Student: This site sets a mixed chemical problem. A greasy patch of strands and loops lies beside acidic and basic side chains, so a binder must bury oil without stranding charge. The target is a PRC-barrel domain-containing protein from Archaea, and the binder is a 78-residue helical miniprotein.
Target: MLYSILKKCGLTTPIGEKIGKITDLLVDTRGTPWTVKKITLKTRRILGKGFAYPIDQVEKVNKTQKNVRVTGYVEPEPPPTLSKVEMMFLGDLTKKNVVTEDGEKIGKIYNFDVSTVTKPWTVEKVLIKTGIKKRRLRISVDRVKTIEKNVMIKPE
Starting binder: SAEQVEQLHRELEEAFRRARERGDPEELLRALRELHARAERQGHTNMFLLLAESVFERLARDDEALVRAFRQFAREIS

Predicted starting complex, target first:
Amino acid sequence: MLYSILKKCGLTTPIGEKIGKITDLLVDTRGTPWTVKKITLKTRRILGKGFAYPIDQVEKVNKTQKNVRVTGYVEPEPPPTLSKVEMMFLGDLTKKNVVTEDGEKIGKIYNFDVSTVTKPWTVEKVLIKTGIKKRRLRISVDRVKTIEKNVMIKPE
Amino acid sequence: SAEQVEQLHRELEEAFRRARERGDPEELLRALRELHARAERQGHTNMFLLLAESVFERLARDDEALVRAFRQFAREIS
Repeated sequence: MLYSILKKCGLTTPIGEKIGKITDLLVDTRGTPWTVKKITLKTRRILGKGFAYPIDQVEKVNKTQKNVRVTGYVEPEPPPTLSKVEMMFLGDLTKKNVVTEDGEKIGKIYNFDVSTVTKPWTVEKVLIKTGIKKRRLRISVDRVKTIEKNVMIKPE
Repeated sequence: SAEQVEQLHRELEEAFRRARERGDPEELLRALRELHARAERQGHTNMFLLLAESVFERLARDDEALVRAFRQFAREIS
């Protein structure tokens, strides 16, 4: 499932109350595949507050309804404000250039393939636009060597 | 607990419905304050806020007096 589609999903309680929409995914990038640790949400109306749920509170995604059920009554947390290696926002990665070990620019990250079939959810692939003639690449996350100002990839 | 959260949710719905039926935004504001205080004692503050805004959107967003009451509640807890 695409990260861009997941960001359009609403969150519901077990009894069906819609409590917000997914704003981002927090992932651990230290291993492969990357594991989703938390989802973030924001109410944008009168209260305008942000929260986070650990992924173990999340049920199966309903693609047709664009809906994600949370299983628990566990108190949602304030979301982290900054990315770290063990909890990196996918949204922060969508702004990064992708380079080879030799420093050649491949393109920019614009999306991700996320498996929601089982928990924890995993990020399987990084989707890259090369900037010329709308060429698009799908690269396995196991090719990601470092994540700094740029995302460095290694050969297959 | 799940039971406490479910009870807060039911009482939120009841509070909004009652205030709308009676045209009484001050009743809503009093109920929101009381339920918020209970949620704080139970450790469910954040879940309560998520539920409260969701129930507001579903049951009260088209009623200007109830909107003003909910905005007053939001100011009090910010």
Where do the judgements we'll discuss come from?

Tutor: From computation alone: the structures are models and the effects are read from predicted interfaces, with nothing measured at the bench. Each step changes the best design so far, and a mutation is carried forward only if the prediction improves.

Student: The first step is Leu51Gly. The binder's Leu51 sits in helix 3, against the target's Glu17. Could you estimate whether losing that side chain is predicted to strengthen, weaken or preserve binding?

Tutor: Weakens it, by this estimate, and by a large margin. Gly51 hardly reaches Glu17, and the binder's His9 in helix 1 loses its contacts with the target's Ile15 and Glu17. One lost contact at position 51 seems too little to explain so big a drop; glycine's flexibility probably loosens the helix as well.

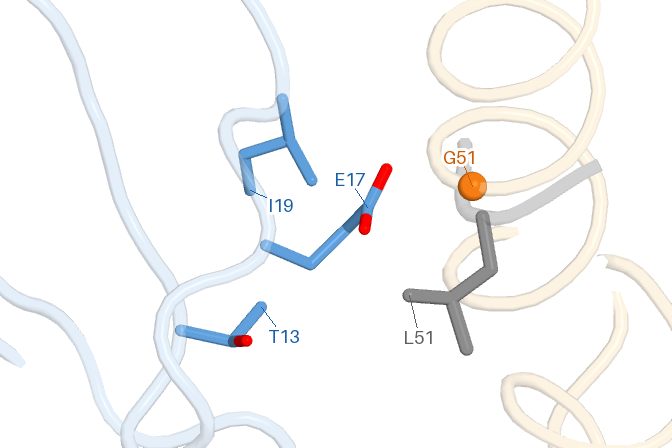
Leu51Gly in close-up, with the old side chain gray, the new one orange and the target's Thr13, Glu17 and Ile19 blue. Dashes in these pictures mark polar contacts in a single prediction; the text goes by what most predictions agree on, which may be fewer bonds.

Student: So Leu51 stays. Next is Glu57Lys, also in helix 3, where Glu57 forms a salt bridge with the target's Arg45. Does reversing the charge reduce the binder's predicted affinity?

Tutor: No, predicted affinity seems steady. Lys57 now lies against the target's Arg44, with like charges close together, and the binder's Glu53 drops a hydrogen bond to Thr43. The salt bridge was probably exposed to water, and so worth little.

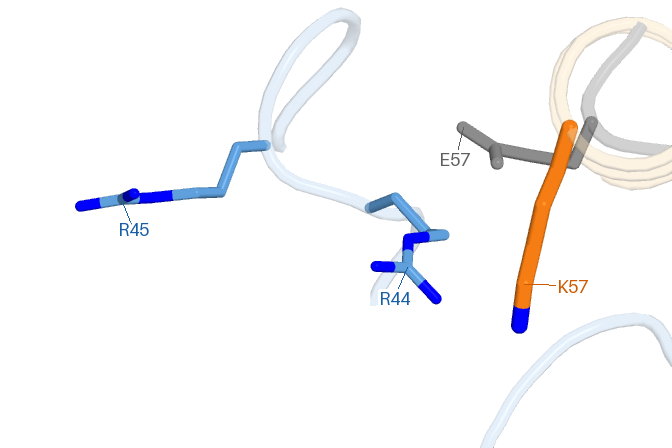
Glu57Lys beside the target's Arg44 and Arg45.

Student: The best design so far is still the starting one, then. Arg61Lys comes next, in the loop after helix 3. Arg61 sits near the target's Arg45, like charge facing like. Would the swap be expected to raise or lower binding?

Tutor: Neither; it would likely leave binding unchanged. Lys61 makes no steady contact with the target. The positive charge is kept, so little changes chemically.

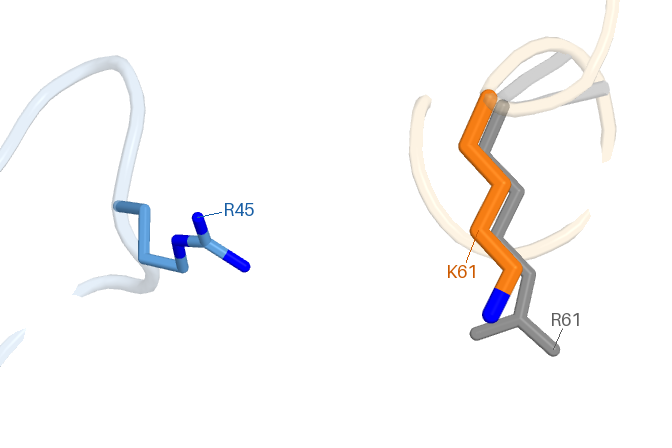
Arg61Lys near the target's Arg45.

Student: Back to Glu57 and its salt bridge with the target's Arg45. Tell me what Glu57Asp, same charge but a shorter side chain, does to predicted affinity.

Tutor: It leaves it unchanged, as far as the prediction can tell. Asp57 only grazes the target's Arg44, and the bridge to Arg45 is gone. The shorter side chain probably can't reach, and the loss seems to cost little.

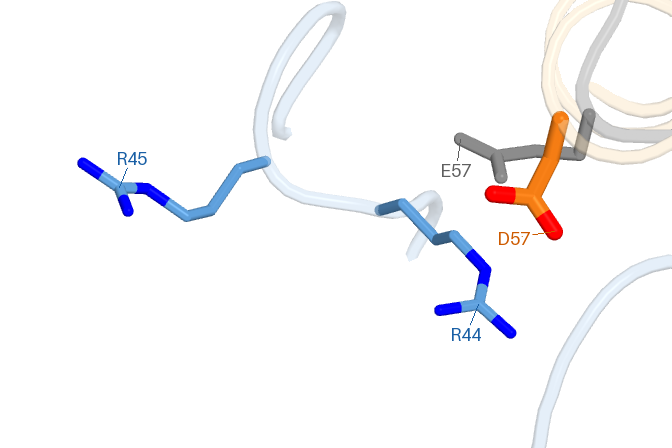
Glu57Asp beside the target's Arg44 and Arg45.

Student: Now Arg61Asp, which puts a negative charge where Arg61 faced the target's Arg45. Is this variant expected to keep, gain or lose binding?

Tutor: Likely to keep it. Asp61 does form a salt bridge with Arg45, and the binder's Glu57 pairs with Arg44. Even so, the prediction doesn't move, perhaps because water weakens charge pairs at an exposed edge.

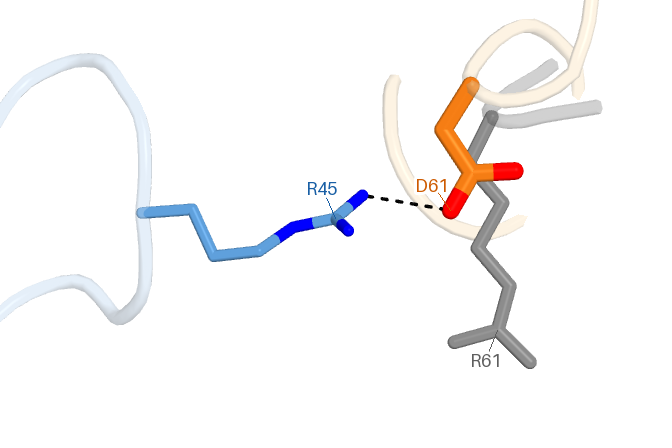
Arg61Asp facing the target's Arg45.

Student: The next step makes two mutations together, Glu57Leu and Arg61Tyr. They replace the salt bridge to the target's Arg45 and the like charge near it. Are they predicted to strengthen, weaken or preserve binding?

Tutor: They weaken it, by this estimate. Leu57 lies on Arg45, while Tyr61 finds no steady partner. Farther off, Val5 leaves the target's Tyr73, and the backbones of Thr45 and Asn46 lose their hydrogen bonds to Glu75. Leucine and tyrosine are probably a poor match for a charged, exposed edge, but the pair can't be split to say which does the harm.

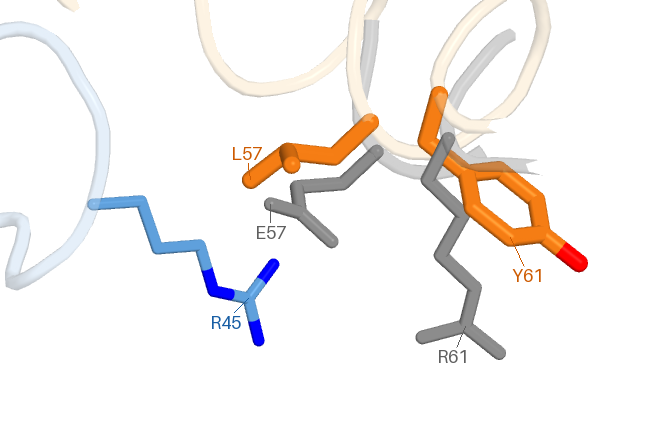
Glu57Leu and Arg61Tyr near the target's Arg45.

Student: Then the starting design still leads. Leu49Ala trims a helix 3 side chain that rests on the target's Leu47 and Lys49. Does that reduce predicted affinity?

Tutor: No, predicted affinity seems steady. Ala49 only brushes Leu47 and Phe51, and Glu57 loses its salt bridge with Arg45. Leu49 is probably at the rim of the greasy patch, where a smaller side chain is tolerated.

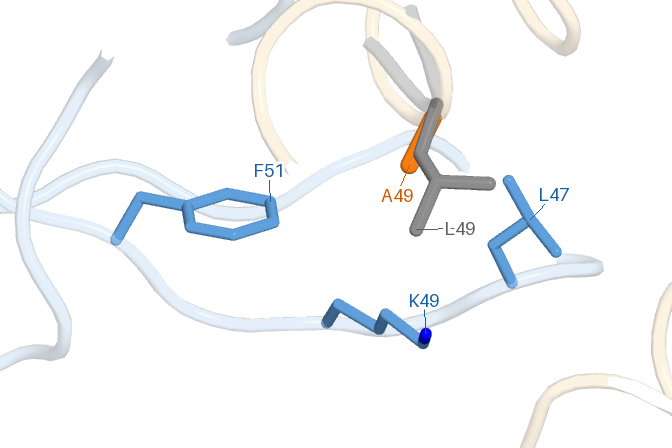
Leu49Ala beside the target's Leu47, Lys49 and Phe51.

Student: Now the other end of the binder. Ala2Asp is in helix 1, where Ala2 touches the target's Tyr73. Relative to the best design so far, would it be expected to raise or lower binding?

Tutor: Raise it, most likely. Asp2 still touches Tyr73, and its side chain adds a hydrogen bond to that residue's backbone. This polar contact, which alanine can't make, probably helps. It comes despite two losses, His9 from Ile15 and the Glu57 salt bridge. Asp2 is carried forward.

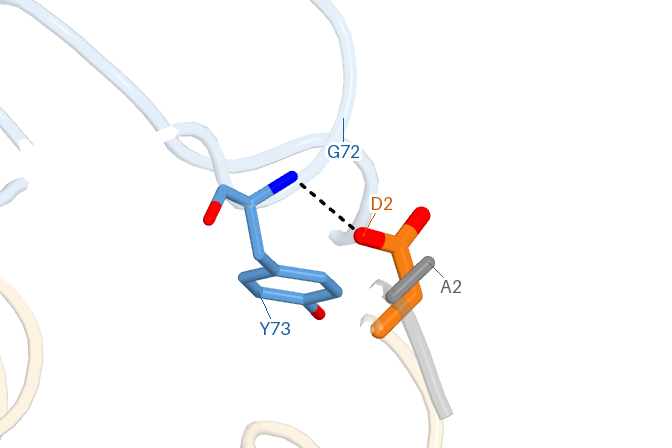
Ala2Asp against the target's Gly72 and Tyr73.

Student: With Asp2 in place, the next step pairs Leu49Ile with Leu50Phe. Leu49 touches the target's Leu47 and Lys49; Leu50 is buried among Ile19, Leu41, Thr43, Phe51 and Pro76. What do they do to predicted affinity?

Tutor: They lower it, and the predicted drop is large. Ile49 keeps only Leu47, and Phe50 loses Leu41. Nearby, Asn46 and Met47 give up contacts with Pro76. The larger phenylalanine may not fit the pocket well, though the two mutations aren't tested apart.

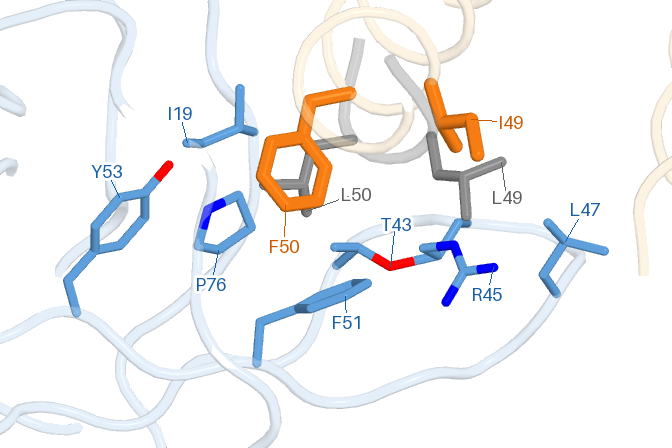
Leu50Phe and Leu49Ile, with the target's Ile19, Thr43, Arg45, Leu47, Phe51, Tyr53 and Pro76.

Student: What about going smaller? Leu50Val comes together with Val5Phe, in helix 1, where Val5 rests on the target's Tyr73. Leu50 has the same five neighbours as before. Is this variant expected to keep, gain or lose binding?

Tutor: Likely to lose binding, and heavily. Phe5 stays on Tyr73, but Val50 no longer meets Leu41 or Pro76. The shorter side chain probably fills the pocket less well, although Phe5 may share the blame.

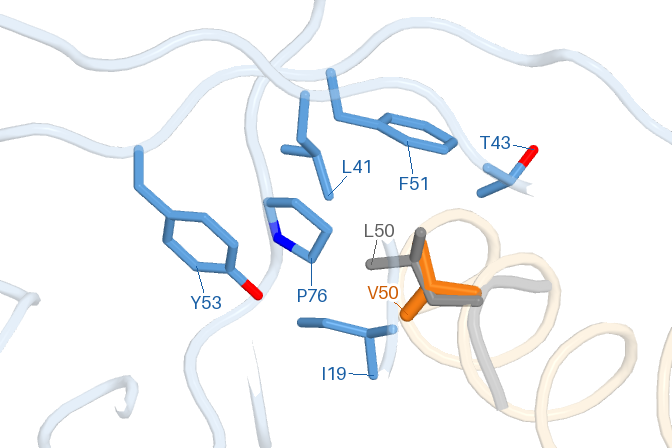
Leu50Val among the target's Ile19, Leu41, Thr43, Phe51, Tyr53 and Pro76.

Student: So Leu50 is kept, with Asp2. Next come Glu6Arg and Asn46His together. Glu6 touches the target's Tyr73; Asn46, early in helix 3, touches Phe51, Glu75 and Pro76 and hydrogen-bonds to both Glu75 and Pro76. Is binding predicted to be stronger, weaker or the same?

Tutor: The same, by this estimate. Arg6 stays on Tyr73, and His46 keeps all of Asn46's contacts and adds Pro78. His9 loses its hydrogen bond to Glu17. With the old contacts largely preserved, a flat result is reasonable.

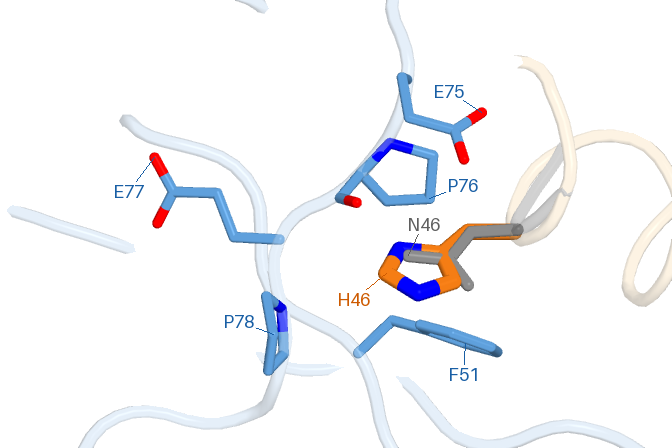
Asn46His beside the target's Phe51, Glu75, Pro76, Glu77 and Pro78.

Student: Now Asn46Gly with Ser54Ala. Asn46 has the contacts you just described, and Ser54 hydrogen-bonds to the target's Glu17 and to the backbone of Lys18. Does this pair reduce predicted affinity?

Tutor: No, predicted affinity seems to increase. Gly46 keeps only its backbone hydrogen bond to Glu75. Ala54 touches Glu17 and Ile19, and His9 regains Ile15. The contact list, shorter overall, doesn't explain the gain. Nonpolar alanine may suit Ile19, but the two mutations can't be credited separately. Both are carried forward with Asp2.

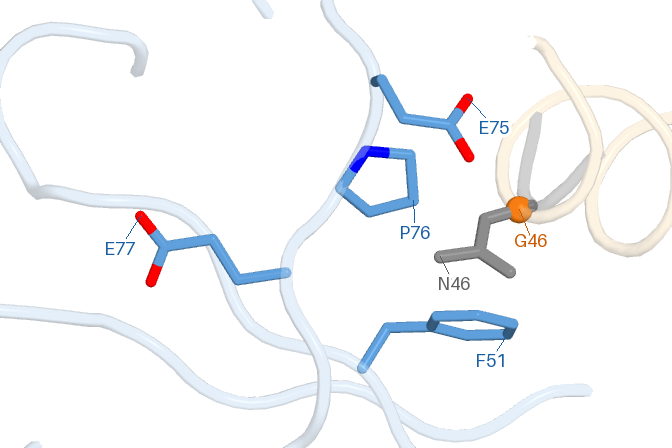
Asn46Gly beside the target's Phe51, Glu75, Pro76 and Glu77.

Student: In this new best design so far, Leu50 touches the target's Ile19, Leu41, Phe51 and Pro76. Arg71, in helix 4, rests on Ile46 with Arg45's like charge nearby. Would Leu50Val plus Arg71Glu be expected to raise or lower binding?

Tutor: Lower it, most likely. Val50 keeps Ile19 and Phe51 but loses Leu41 and Pro76. Glu71 still touches Ile46, and removing the like charge brings no visible rescue. Poorer filling by valine is again the likely reason, though here too it has a partner.

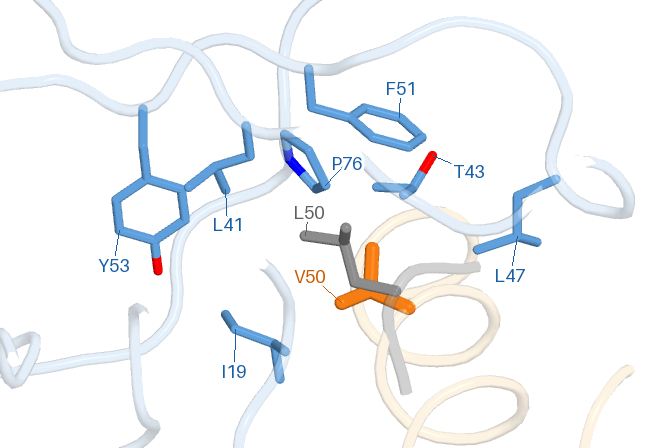
Leu50Val among the target's Ile19, Leu41, Thr43, Leu47, Phe51, Tyr53 and Pro76.

Student: Met47Trp is next, near the start of helix 3. Met47 touches the target's Tyr73, and its backbone hydrogen-bonds to Glu75. What does tryptophan do to predicted affinity?

Tutor: It raises it, according to the prediction. Trp47 spreads over Ile19, Tyr53, Val70, Tyr73 and Pro76, and its side chain hydrogen-bonds to the backbone of Tyr73 and Val74. The backbone bond to Glu75 goes, and Leu50 gives up Ile19 and Pro76. A large aromatic side chain with one polar group probably suits this greasy, partly polar corner. Trp47 joins Asp2, Gly46 and Ala54.

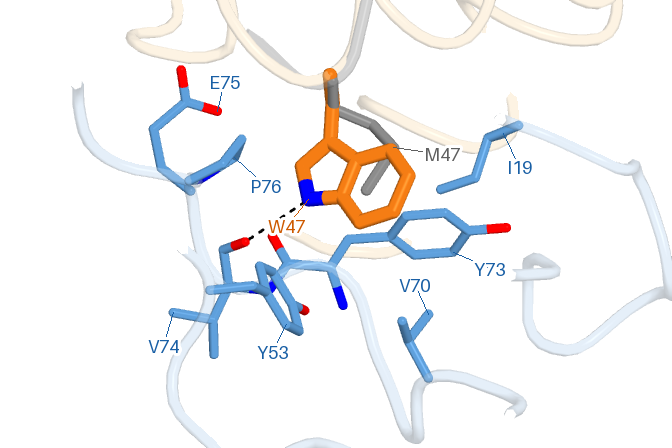
Met47Trp with the target's Ile19, Tyr53, Val70, Tyr73, Val74, Glu75 and Pro76.

Student: Ala54 now touches the target's Glu17 and Ile19. Is Ala54Pro expected to keep, gain or lose binding?

Tutor: Likely to lose binding, by a wide margin. Pro54 keeps Glu17 but not Ile19; Leu49 leaves Leu47, and Glu53 loses a hydrogen bond to Arg44's backbone. Proline fits badly inside a helix, so helix 3 is probably disturbed.

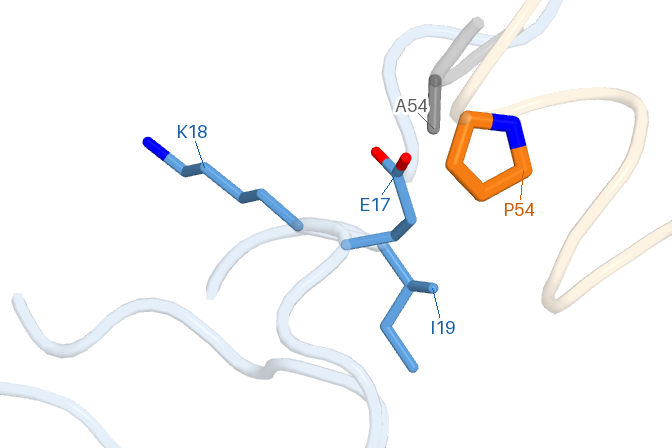
Ala54Pro beside the target's Glu17, Lys18 and Ile19.

Student: Tryptophan comes up again, this time in helix 1, as Asp2Trp. Asp2 touches the target's Tyr73 and hydrogen-bonds to its backbone. Is this predicted to strengthen, weaken or preserve binding?

Tutor: Weakens it, by this estimate. Trp2 moves onto Thr13, Pro14, Ile15 and Gly72, but the hydrogen bond to Tyr73 is lost. Val5 and Glu6 also leave Tyr73, and Trp47 leaves Val70. The new contacts probably don't repay those losses.

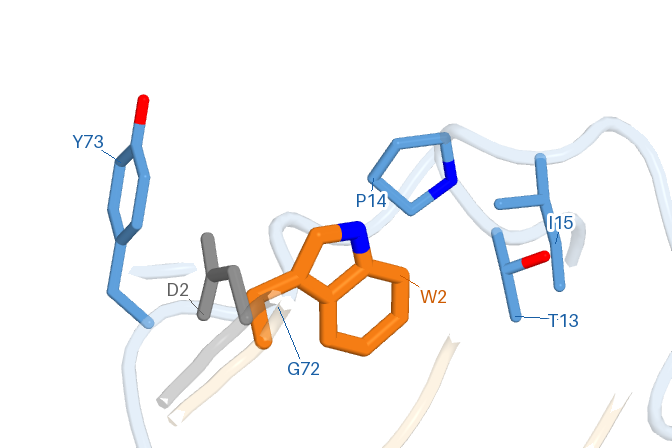
Asp2Trp with the target's Thr13, Pro14, Ile15, Gly72 and Tyr73.

Student: Then Asp2 remains. Leu50Arg tests position 50 alone; Leu50 now touches the target's Leu41, Thr43 and Phe51. Does it reduce predicted affinity?

Tutor: Yes, predicted affinity seems to decrease. Arg50 touches Ile19 and Phe51 and hydrogen-bonds to Lys42's backbone, yet Trp47 loses its bond to Tyr73's backbone. A charged side chain is probably costly to bury in a greasy pocket.

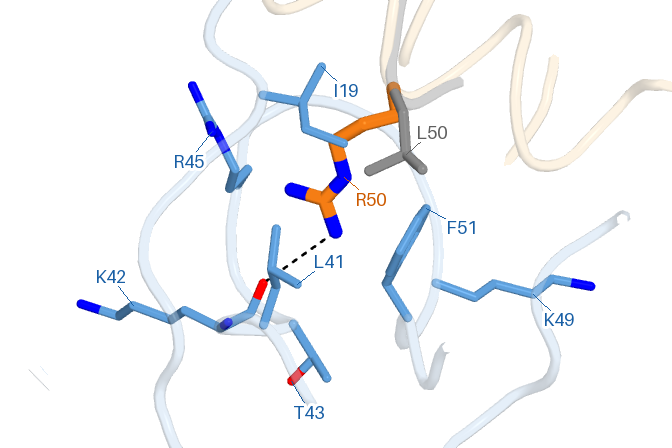
Leu50Arg among the target's Ile19, Leu41, Lys42, Thr43, Arg45, Lys49 and Phe51.

Student: Next, Gly46Leu with Phe56Met. Gly46 offers only its backbone hydrogen bond to the target's Glu75, and Phe56 rests on Ile46. Would these be expected to raise or lower binding?

Tutor: Lower it, most likely. Leu46 keeps the backbone bond and adds Phe51, Glu75 and Pro76, while Met56 stays on Ile46. However, Leu49 leaves Phe51 and Leu50 leaves Leu41. The bulkier Leu46 may be displacing its neighbours, but the pair leaves that unsettled.

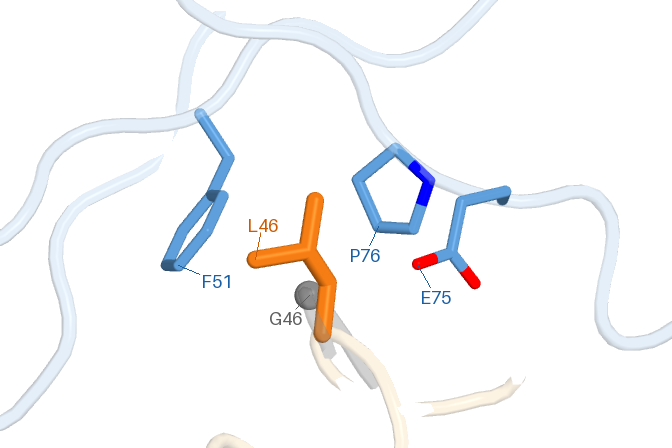
Gly46Leu beside the target's Phe51, Glu75 and Pro76.

Student: Which design stands as the overall best?

Tutor: The one carrying Ala2Asp, Asn46Gly, Met47Trp and Ser54Ala, predicted to be far better than the start.
Final binder: SDEQVEQLHRELEEAFRRARERGDPEELLRALRELHARAERQGHTGWFLLLAEAVFERLARDDEALVRAFRQFAREIS

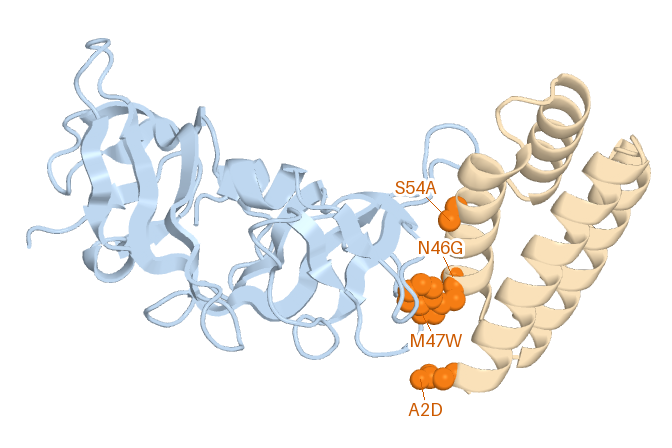
The whole final complex, target pale blue and binder pale orange, with the side chains that differ from the start as orange spheres.

Student: What, then, does this target want from a binder?

Tutor: The predictions favor a helix 3 that is firmly folded and greasy where it meets the patch. Position 47 wants a large aromatic side chain that can also hydrogen-bond, as tryptophan does around Tyr73. Position 50 wants leucine: arginine alone weakens the prediction, and valine and phenylalanine appear only in losing pairs. Avoid glycine at 51 and proline at 54. Alanine works at 54 and glycine at 46, but they arrived together, so their shares are unknown.

In helix 1, position 2 favors a small polar side chain that reaches Tyr73's backbone; tryptophan there is predicted to do worse. Position 49 tolerates alanine. At the charged edge near Arg44 and Arg45, single changes at 57 and 61 barely move the prediction, even when one creates a salt bridge, though the Leu57 and Tyr61 pair is expected to do harm. By these predictions, effort is better spent on the greasy patch and on polar contacts with the Tyr73 loop than on that rim.